Client: The site on this bacterial anti-sigma factor antagonist mixes greasy helix surfaces with loops bearing serine, aspartate and arginine. How can a nanobody cover the hydrocarbon while satisfying the polar groups beside it?

The target sequence is: MDFESTSERILVLGIKELTSANAAAVKDDVRRCIRPGHRALDIDMSDVRILDSSGLGTLIALHKVMCQQNGLVRIMNPTPIVEQVLELTRLHRLLEITRQ

The starting nanobody is: QVQLQESGGGLVQPGGSLRLSCAASGFTSGILIQMWVRQAPEKGLEWVSTILQGVGFSYYKDSVKGRFTVSRDNAKNTLYLQMNSLKPEDAAQYYCATLVMSRGLTEYRGQGTQVTVSS

Backbone model:
Amino acid sequence: MDFESTSERILVLGIKELTSANAAAVKDDVRRCIRPGHRALDIDMSDVRILDSSGLGTLIALHKVMCQQNGLVRIMNPTPIVEQVLELTRLHRLLEITRQ
Amino acid sequence: QVQLQESGGGLVQPGGSLRLSCAASGFTSGILIQMWVRQAPEKGLEWVSTILQGVGFSYYKDSVKGRFTVSRDNAKNTLYLQMNSLKPEDAAQYYCATLVMSRGLTEYRGQGTQVTVSS
Repeated sequence: MDFESTSERILVLGIKELTSANAAAVKDDVRRCIRPGHRALDIDMSDVRILDSSGLGTLIALHKVMCQQNGLVRIMNPTPIVEQVLELTRLHRLLEITRQ
Repeated sequence: QVQLQESGGGLVQPGGSLRLSCAASGFTSGILIQMWVRQAPEKGLEWVSTILQGVGFSYYKDSVKGRFTVSRDNAKNTLYLQMNSLKPEDAAQYYCATLVMSRGLTEYRGQGTQVTVSS
């Protein structure tokens, strides 16, 4: 898992899963990289093939962190099944979905 | 065999309260989230609230925030919707829905329970 950061944006790369196996570790690692000046947390999910309830919990925890500093979380390039999970759970109302 | 059974609907005056229940059976594992949705006459299905399995996080449609509370009793495998300060626009058939992730994503929905709000 890799990070790219500017003064206003942090980008998380290289996530291959977001499940009970790693969701807590991803949450903790990303939280350590968030700075008060960041307004966008972008998470590249192009390699994530499944998203369970633990993974959803991590996304929500990061959403709460970003909301506290008037920022947002953007989910980049979700696979079709992950996008369907976000839509059916209505998390697309809390998180922004972006494609490049 | 998976089953969802809603109950607790009825007739209530504006400003009143109801608690809906959704008893789930036949689920072995893989429940991702549970939701409440509703349908008023001549309207489509409207999402009301979601609760994530095992995380204890819930979120709501804006028009019901502060009035409705979704909760779950894991031991009874039962989902609840506490509805307070009910308004005429809340009148609808209420359904619980369960999303299950196994080999794919599957949605189960019960038959619903009717909520009527009249003065």

Consultant: At the start, binder Leu32, Leu52, Val55 and Phe57 lie along the target helix carrying Leu56 and Ile60. Binder Leu99 and Leu105 meet target Leu88, while binder Tyr59 hydrogen-bonds to the backbone of target Thr89. All structures and outcomes here are computed predictions, untested by experiment. Swaps are always in the binder, and numbering runs sequentially along each chain, not by an antibody scheme. Each trial is compared with the working design, meaning the best so far.

Client: What does p.Leu99Phe do?

Consultant: It is about level by the score, so the working design stays. In CDR3, leucine and phenylalanine both rest against target Leu88, and the larger ring finds no additional partner.

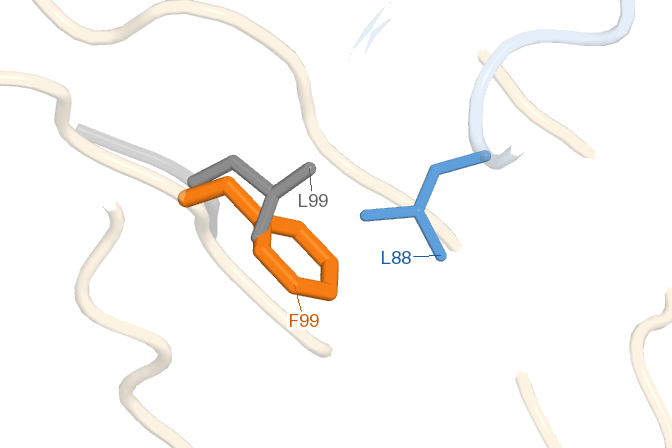
The p.Leu99Phe swap beside target Leu88, with the old binder laid onto the new pose, the old side chain gray, the new one orange and target residues blue. In every panel, a dashed line is a polar contact in that particular model; a bond that most other predictions lack is treated as absent in the text.

Client: And p.Gln53His, in CDR2?

Consultant: The score is essentially unchanged, and the swap is left out. Binder Gln53 only grazes target Ser53. Histidine forms a hydrogen bond to it through its own backbone, with no evident benefit.

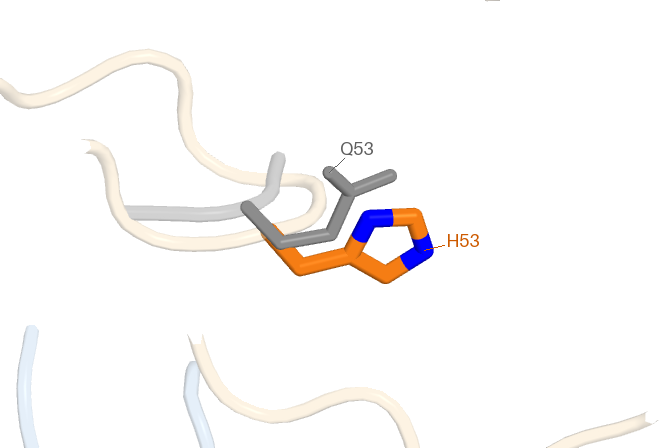
The p.Gln53His swap, with no target residue near enough to draw.

Client: How about p.Val55Ser + p.Leu105Thr?

Consultant: That pair is inferior by the score. Binder Val55 normally covers target Gly57, and binder Leu105 lies against target Gln84, Val85 and Leu88. The variant cannot be placed reliably. Small hydroxyl side chains probably cover these patches poorly, though either swap could be responsible.

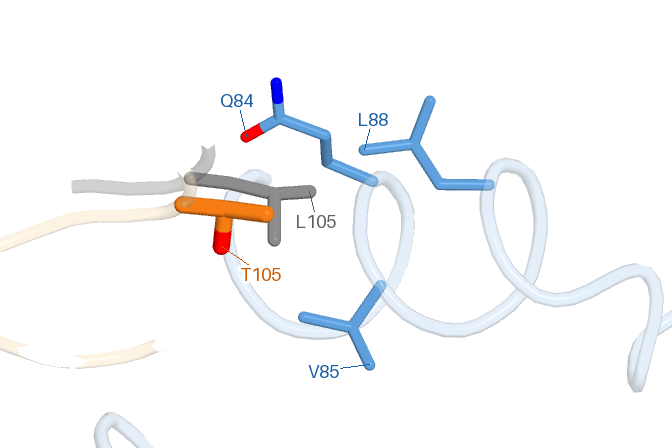
The p.Leu105Thr swap with target Gln84, Val85 and Leu88.

Client: What comes of p.Leu32Lys + p.Leu99Asn + p.Leu105Val?

Consultant: It too is inferior by the score. Together the three leucines touch target Asp52, Leu56, Gln84, Val85 and Leu88. Substituting a charge, an amide and a shorter branch plausibly erodes that largely nonpolar contact, but there is no dependable pose to inspect.

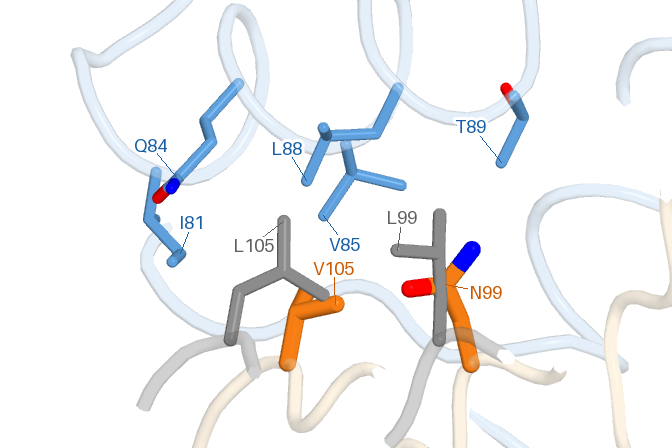
The p.Leu105Val and p.Leu99Asn swaps near target Gln84, Val85 and Leu88.

Client: Where does p.Leu32His + p.Tyr59Leu + p.Ser102Asn rank?

Consultant: It is far superior by the score and becomes the working design. Binder position 32 trades contact with target Asp52, Leu56 and Val85 for a hydrogen bond from its backbone to target Ser53. Binder Ile33 moves from target Thr89 to Asp52 and Leu56, and binder Ile31 reaches target Ser53. Of the tyrosine's partners, binder Leu59 keeps only target Arg90. Binder Asn102 brushes target Arg49 and Ile50, where serine has no steady partner. CDR1 may be seated better, but no single swap can take the credit.

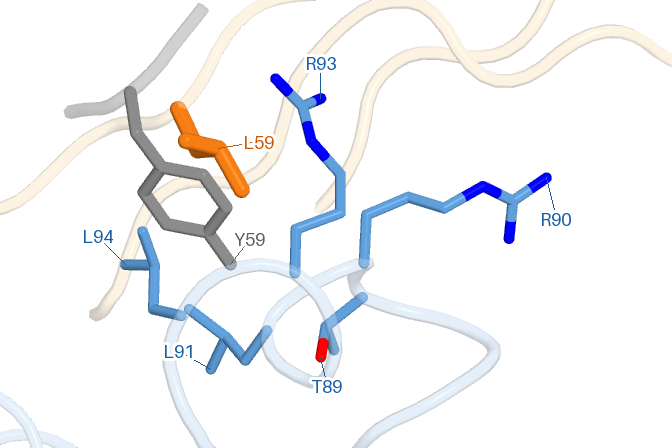
The p.Tyr59Leu swap with target Thr89, Arg90, Leu91 and Leu94.

Client: From there, what about p.Gly30Thr + p.Ile33Gly + p.Met35Tyr?

Consultant: By the score, this trial is far inferior. Glycine loses the isoleucine's hold on target Asp52, Ser53 and Leu56. Binder position 35 shifts from target Thr89 to Leu88, while position 30 has no stable contact either way. Removing the isoleucine side chain is a likely cause, although it is not isolated.

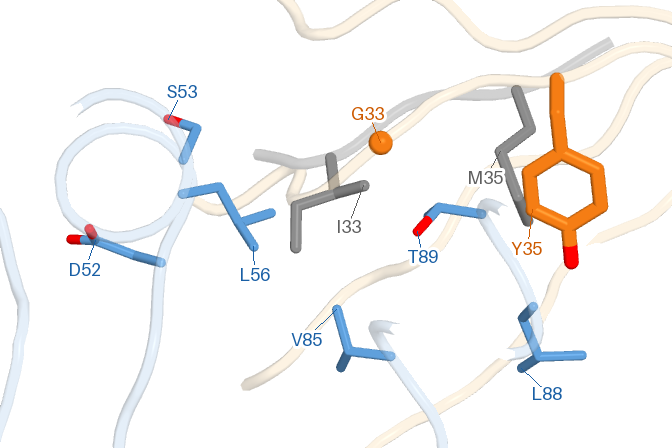
The p.Ile33Gly and p.Met35Tyr swaps near target Asp52, Leu56, Leu88 and Thr89.

Client: And p.Ile33Val + p.Leu59Asp?

Consultant: That is also far inferior by the score. The shorter valine touches target Thr89 instead of Asp52, Ser53 and Leu56. Aspartate gives up the leucine's contact with target Arg90 and only skims Arg93 and Leu94. No salt bridge appears for it, so the charge may be shedding water without compensation.

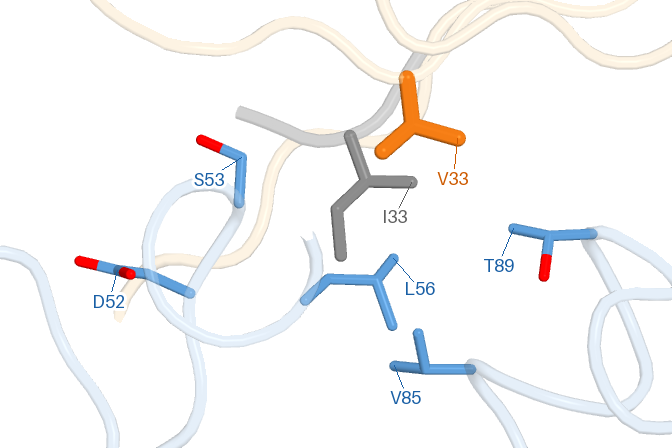
The p.Ile33Val swap with target Asp52, Ser53, Leu56 and Thr89.

Client: How does p.Ile31Leu + p.Phe57Tyr + p.Leu105Arg fare?

Consultant: It is inferior by the score, by a wide margin, and has no trustworthy pose. In the working design, binder Ile31 meets target Ser53, binder Phe57 covers target Ile60, Leu91 and Leu94, and binder Leu105 meets target Gln84 and Val85. A hydroxyl or a charge may suit the latter two patches badly, but the three effects cannot be separated.

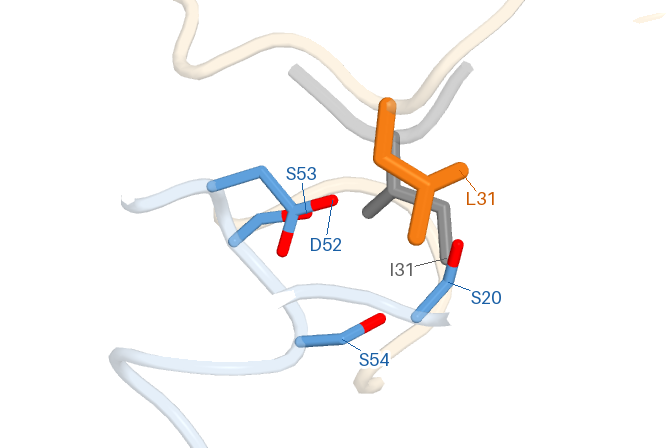
The p.Ile31Leu swap near target Ser20, Asp52, Ser53 and Ser54.

Client: What happens with p.Met35Tyr + p.Gln53Pro?

Consultant: The result is inferior by the score. Methionine's contact with target Thr89 becomes a glancing tyrosine contact with Leu88. Proline, which lacks an amide hydrogen and restricts the loop, loses the backbone hydrogen bond to target Ser53. Binder Ile31 also leaves that serine.

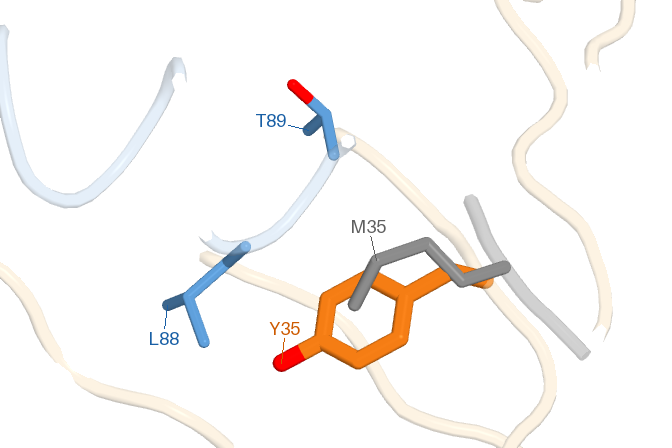
The p.Met35Tyr swap beside target Leu88 and Thr89.

Client: What does p.Gln53His do in this working design?

Consultant: It roughly ties by the score, so glutamine stays. Both residues bond to target Ser53 through their backbone, which may explain why the exchange matters little, even with an added contact between binder Ile31 and target Asp52.

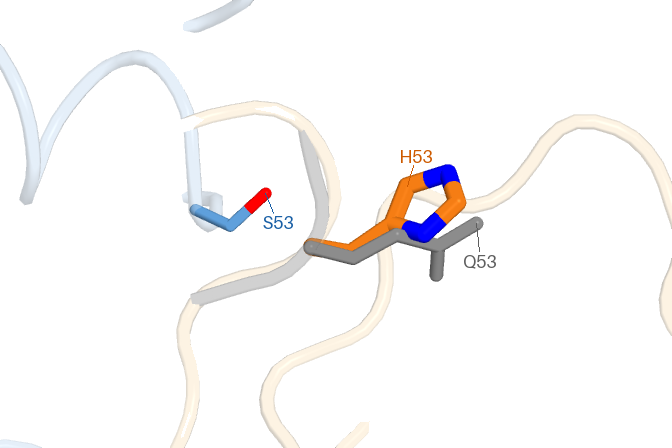
The p.Gln53His swap beside target Ser53.

Client: And p.Met101Trp, in CDR3?

Consultant: Tryptophan is inferior by the score. Methionine fits among target Arg49, Ile50, Leu51, Ile81 and Val82. The indole gains target Val85 but loses Leu51 and Val82, suggesting that a flexible chain reaches where a broad, rigid ring cannot.

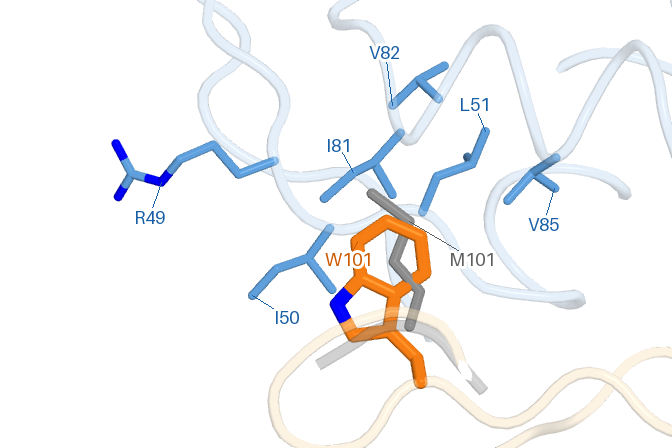
The p.Met101Trp swap among target Arg49, Leu51, Ile81, Val82 and Val85.

Client: How about p.Ile33Leu + p.Phe57Leu + p.Gly104Ala?

Consultant: By the score, the combination is inferior. Binder Leu33 sits on target Thr89, away from the isoleucine's partners. Binder Leu57 keeps target Ile60 and Leu94 but misses Leu91, and alanine, like glycine, hardly reaches target Ile81. New contacts from binder Val55 to target Ile60 and Lys64 apparently do not compensate.

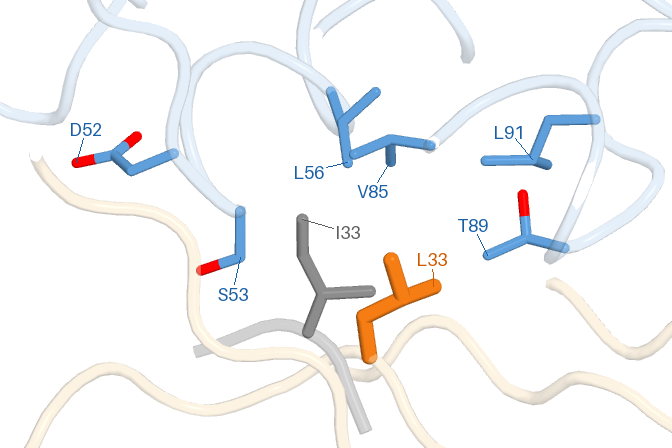
The p.Ile33Leu swap with target Asp52, Leu56, Thr89 and Leu91.

Client: What about p.Ile33Leu alone?

Consultant: Alone it is still inferior by the score. Leucine retains target Leu56 and adds Thr89, but loses Asp52 and Ser53, including the backbone hydrogen bond. Since these side chains are isomers, shape is the likely issue: isoleucine branches closer to the backbone.

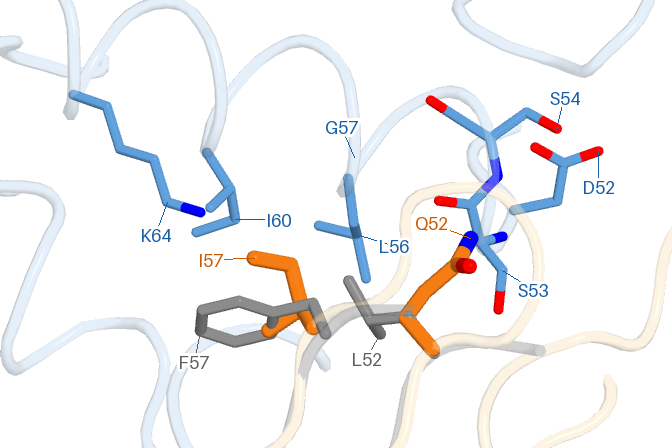
The p.Phe57Ile and p.Leu52Gln swaps near target Leu56 and Ile60.

Client: In sequence, the trial p.Leu52Gln + p.Phe57Ile + p.Gly104Ile comes just before that single swap, on the same working design. How does it compare?

Consultant: It is far inferior by the score, and its placement is uncertain. Binder Leu52 ordinarily covers target Leu56, and binder Phe57 spans target Ile60, Leu91 and Leu94. A polar amide, a lost ring or added bulk near target Ile81 could each contribute. Neither it nor p.Ile33Leu is carried forward.

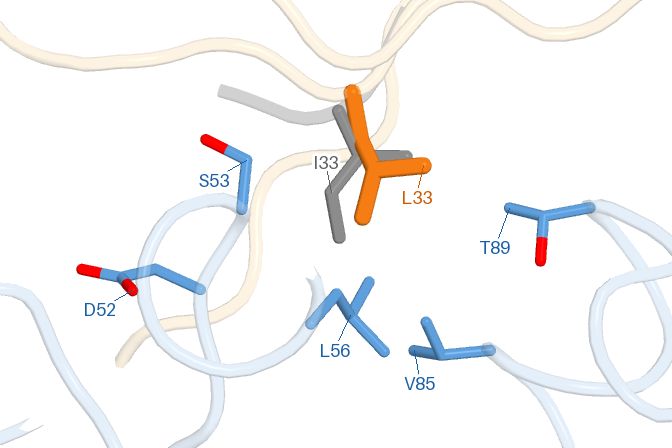
The p.Ile33Leu swap with target Asp52, Ser53, Leu56 and Thr89.

Client: What does p.Thr50Leu give?

Consultant: This CDR2 swap is far inferior by the score. Threonine touches target Thr89 and hydrogen-bonds to its backbone. Leucine keeps the touch and adds target Leu91, but cannot make that bond, and the salt bridge from binder Asp62 to target Arg93 disappears. A small polar group seems to serve here better than extra hydrocarbon.

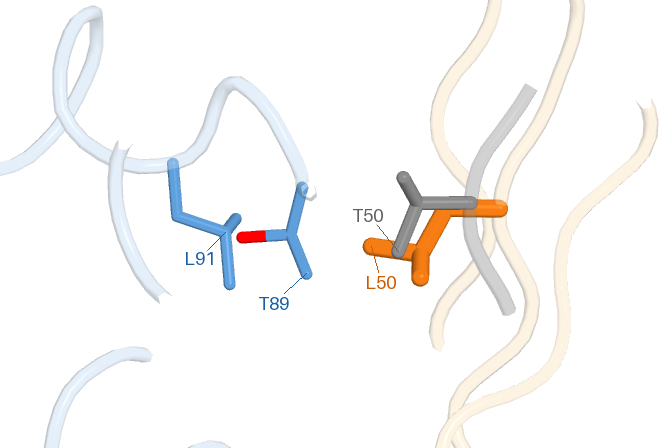
The p.Thr50Leu swap beside target Thr89 and Leu91.

Client: And p.Ile31Leu + p.His32Leu?

Consultant: The pair is superior by the score and is carried forward. The backbone hydrogen bond to target Ser53 passes from binder position 32 to 31, leaving the restored Leu32 just brushing that serine. Binder Met35 also gains target Leu88. This suggests a favorable adjustment of CDR1, with neither swap isolated.

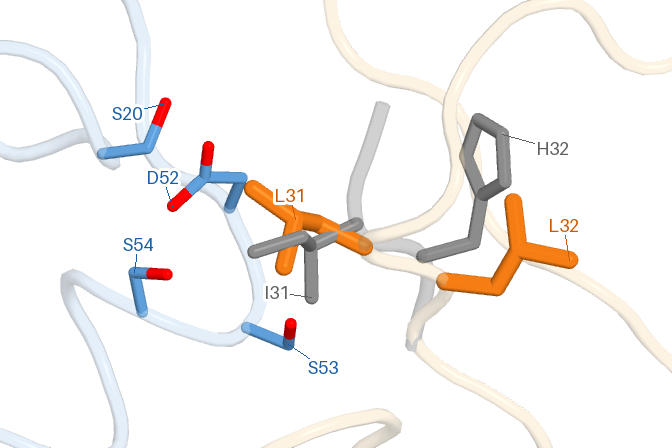
The p.Ile31Leu and p.His32Leu swaps near target Ser20, Asp52, Ser53 and Ser54.

Client: How does p.Leu31His compare?

Consultant: Histidine is superior by the score and joins the working design. It keeps the bond to target Ser53 and pairs with it backbone to backbone. It also hydrogen-bonds to target Ser20 and Ser54 and rests against Ser20 and Asp52. Imidazole can donate and accept hydrogen bonds, which probably suits this polar corner better than leucine does.

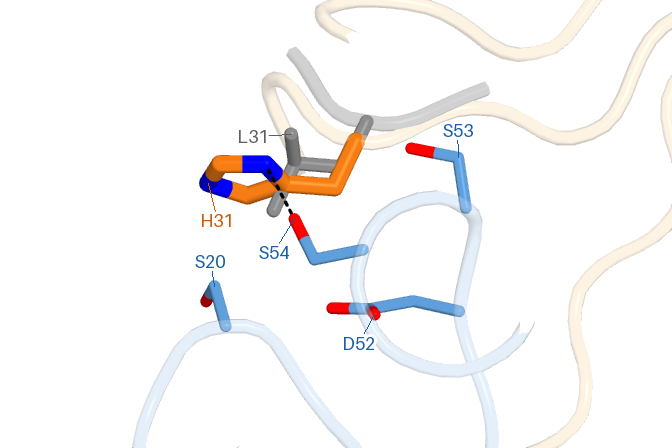
The p.Leu31His swap with target Ser20, Asp52, Ser53 and Ser54.

Client: Which design is best overall?

Consultant: That one, which is far superior to the start by the score. Its net difference is p.Ile31His + p.Tyr59Leu + p.Ser102Asn, and its interface is predicted with confidence.

Its sequence is: QVQLQESGGGLVQPGGSLRLSCAASGFTSGHLIQMWVRQAPEKGLEWVSTILQGVGFSLYKDSVKGRFTVSRDNAKNTLYLQMNSLKPEDAAQYYCATLVMNRGLTEYRGQGTQVTVSS

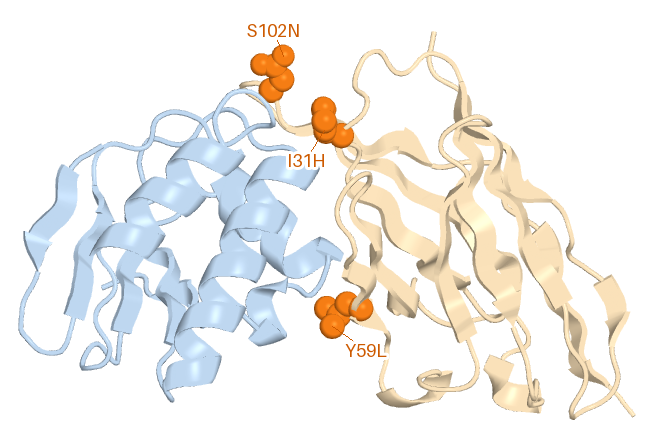
The whole final complex, with the target pale blue, the binder pale orange and side chains that differ from the start as orange spheres.

Client: So what does this target want from a binder?

Consultant: The predictions favor fitted nonpolar contacts with well-placed hydrogen bonds. Single swaps support binder His31 at the target's serine cluster, binder Ile33 against target Asp52, Ser53 and Leu56, binder Thr50 at the backbone of target Thr89, and flexible binder Met101 beside target Leu51 and Val82.

With less certainty, combined swaps favor keeping binder Met35, Leu52, Val55, Phe57, Leu59, Leu99 and Leu105 hydrophobic, while binder position 53 accepts glutamine or histidine. The predictions argue against adding charge or polarity over the greasy helices, shortening or rebranching binder Ile33, putting a bulky ring at 101, or trading the hydroxyl at 50 for hydrocarbon.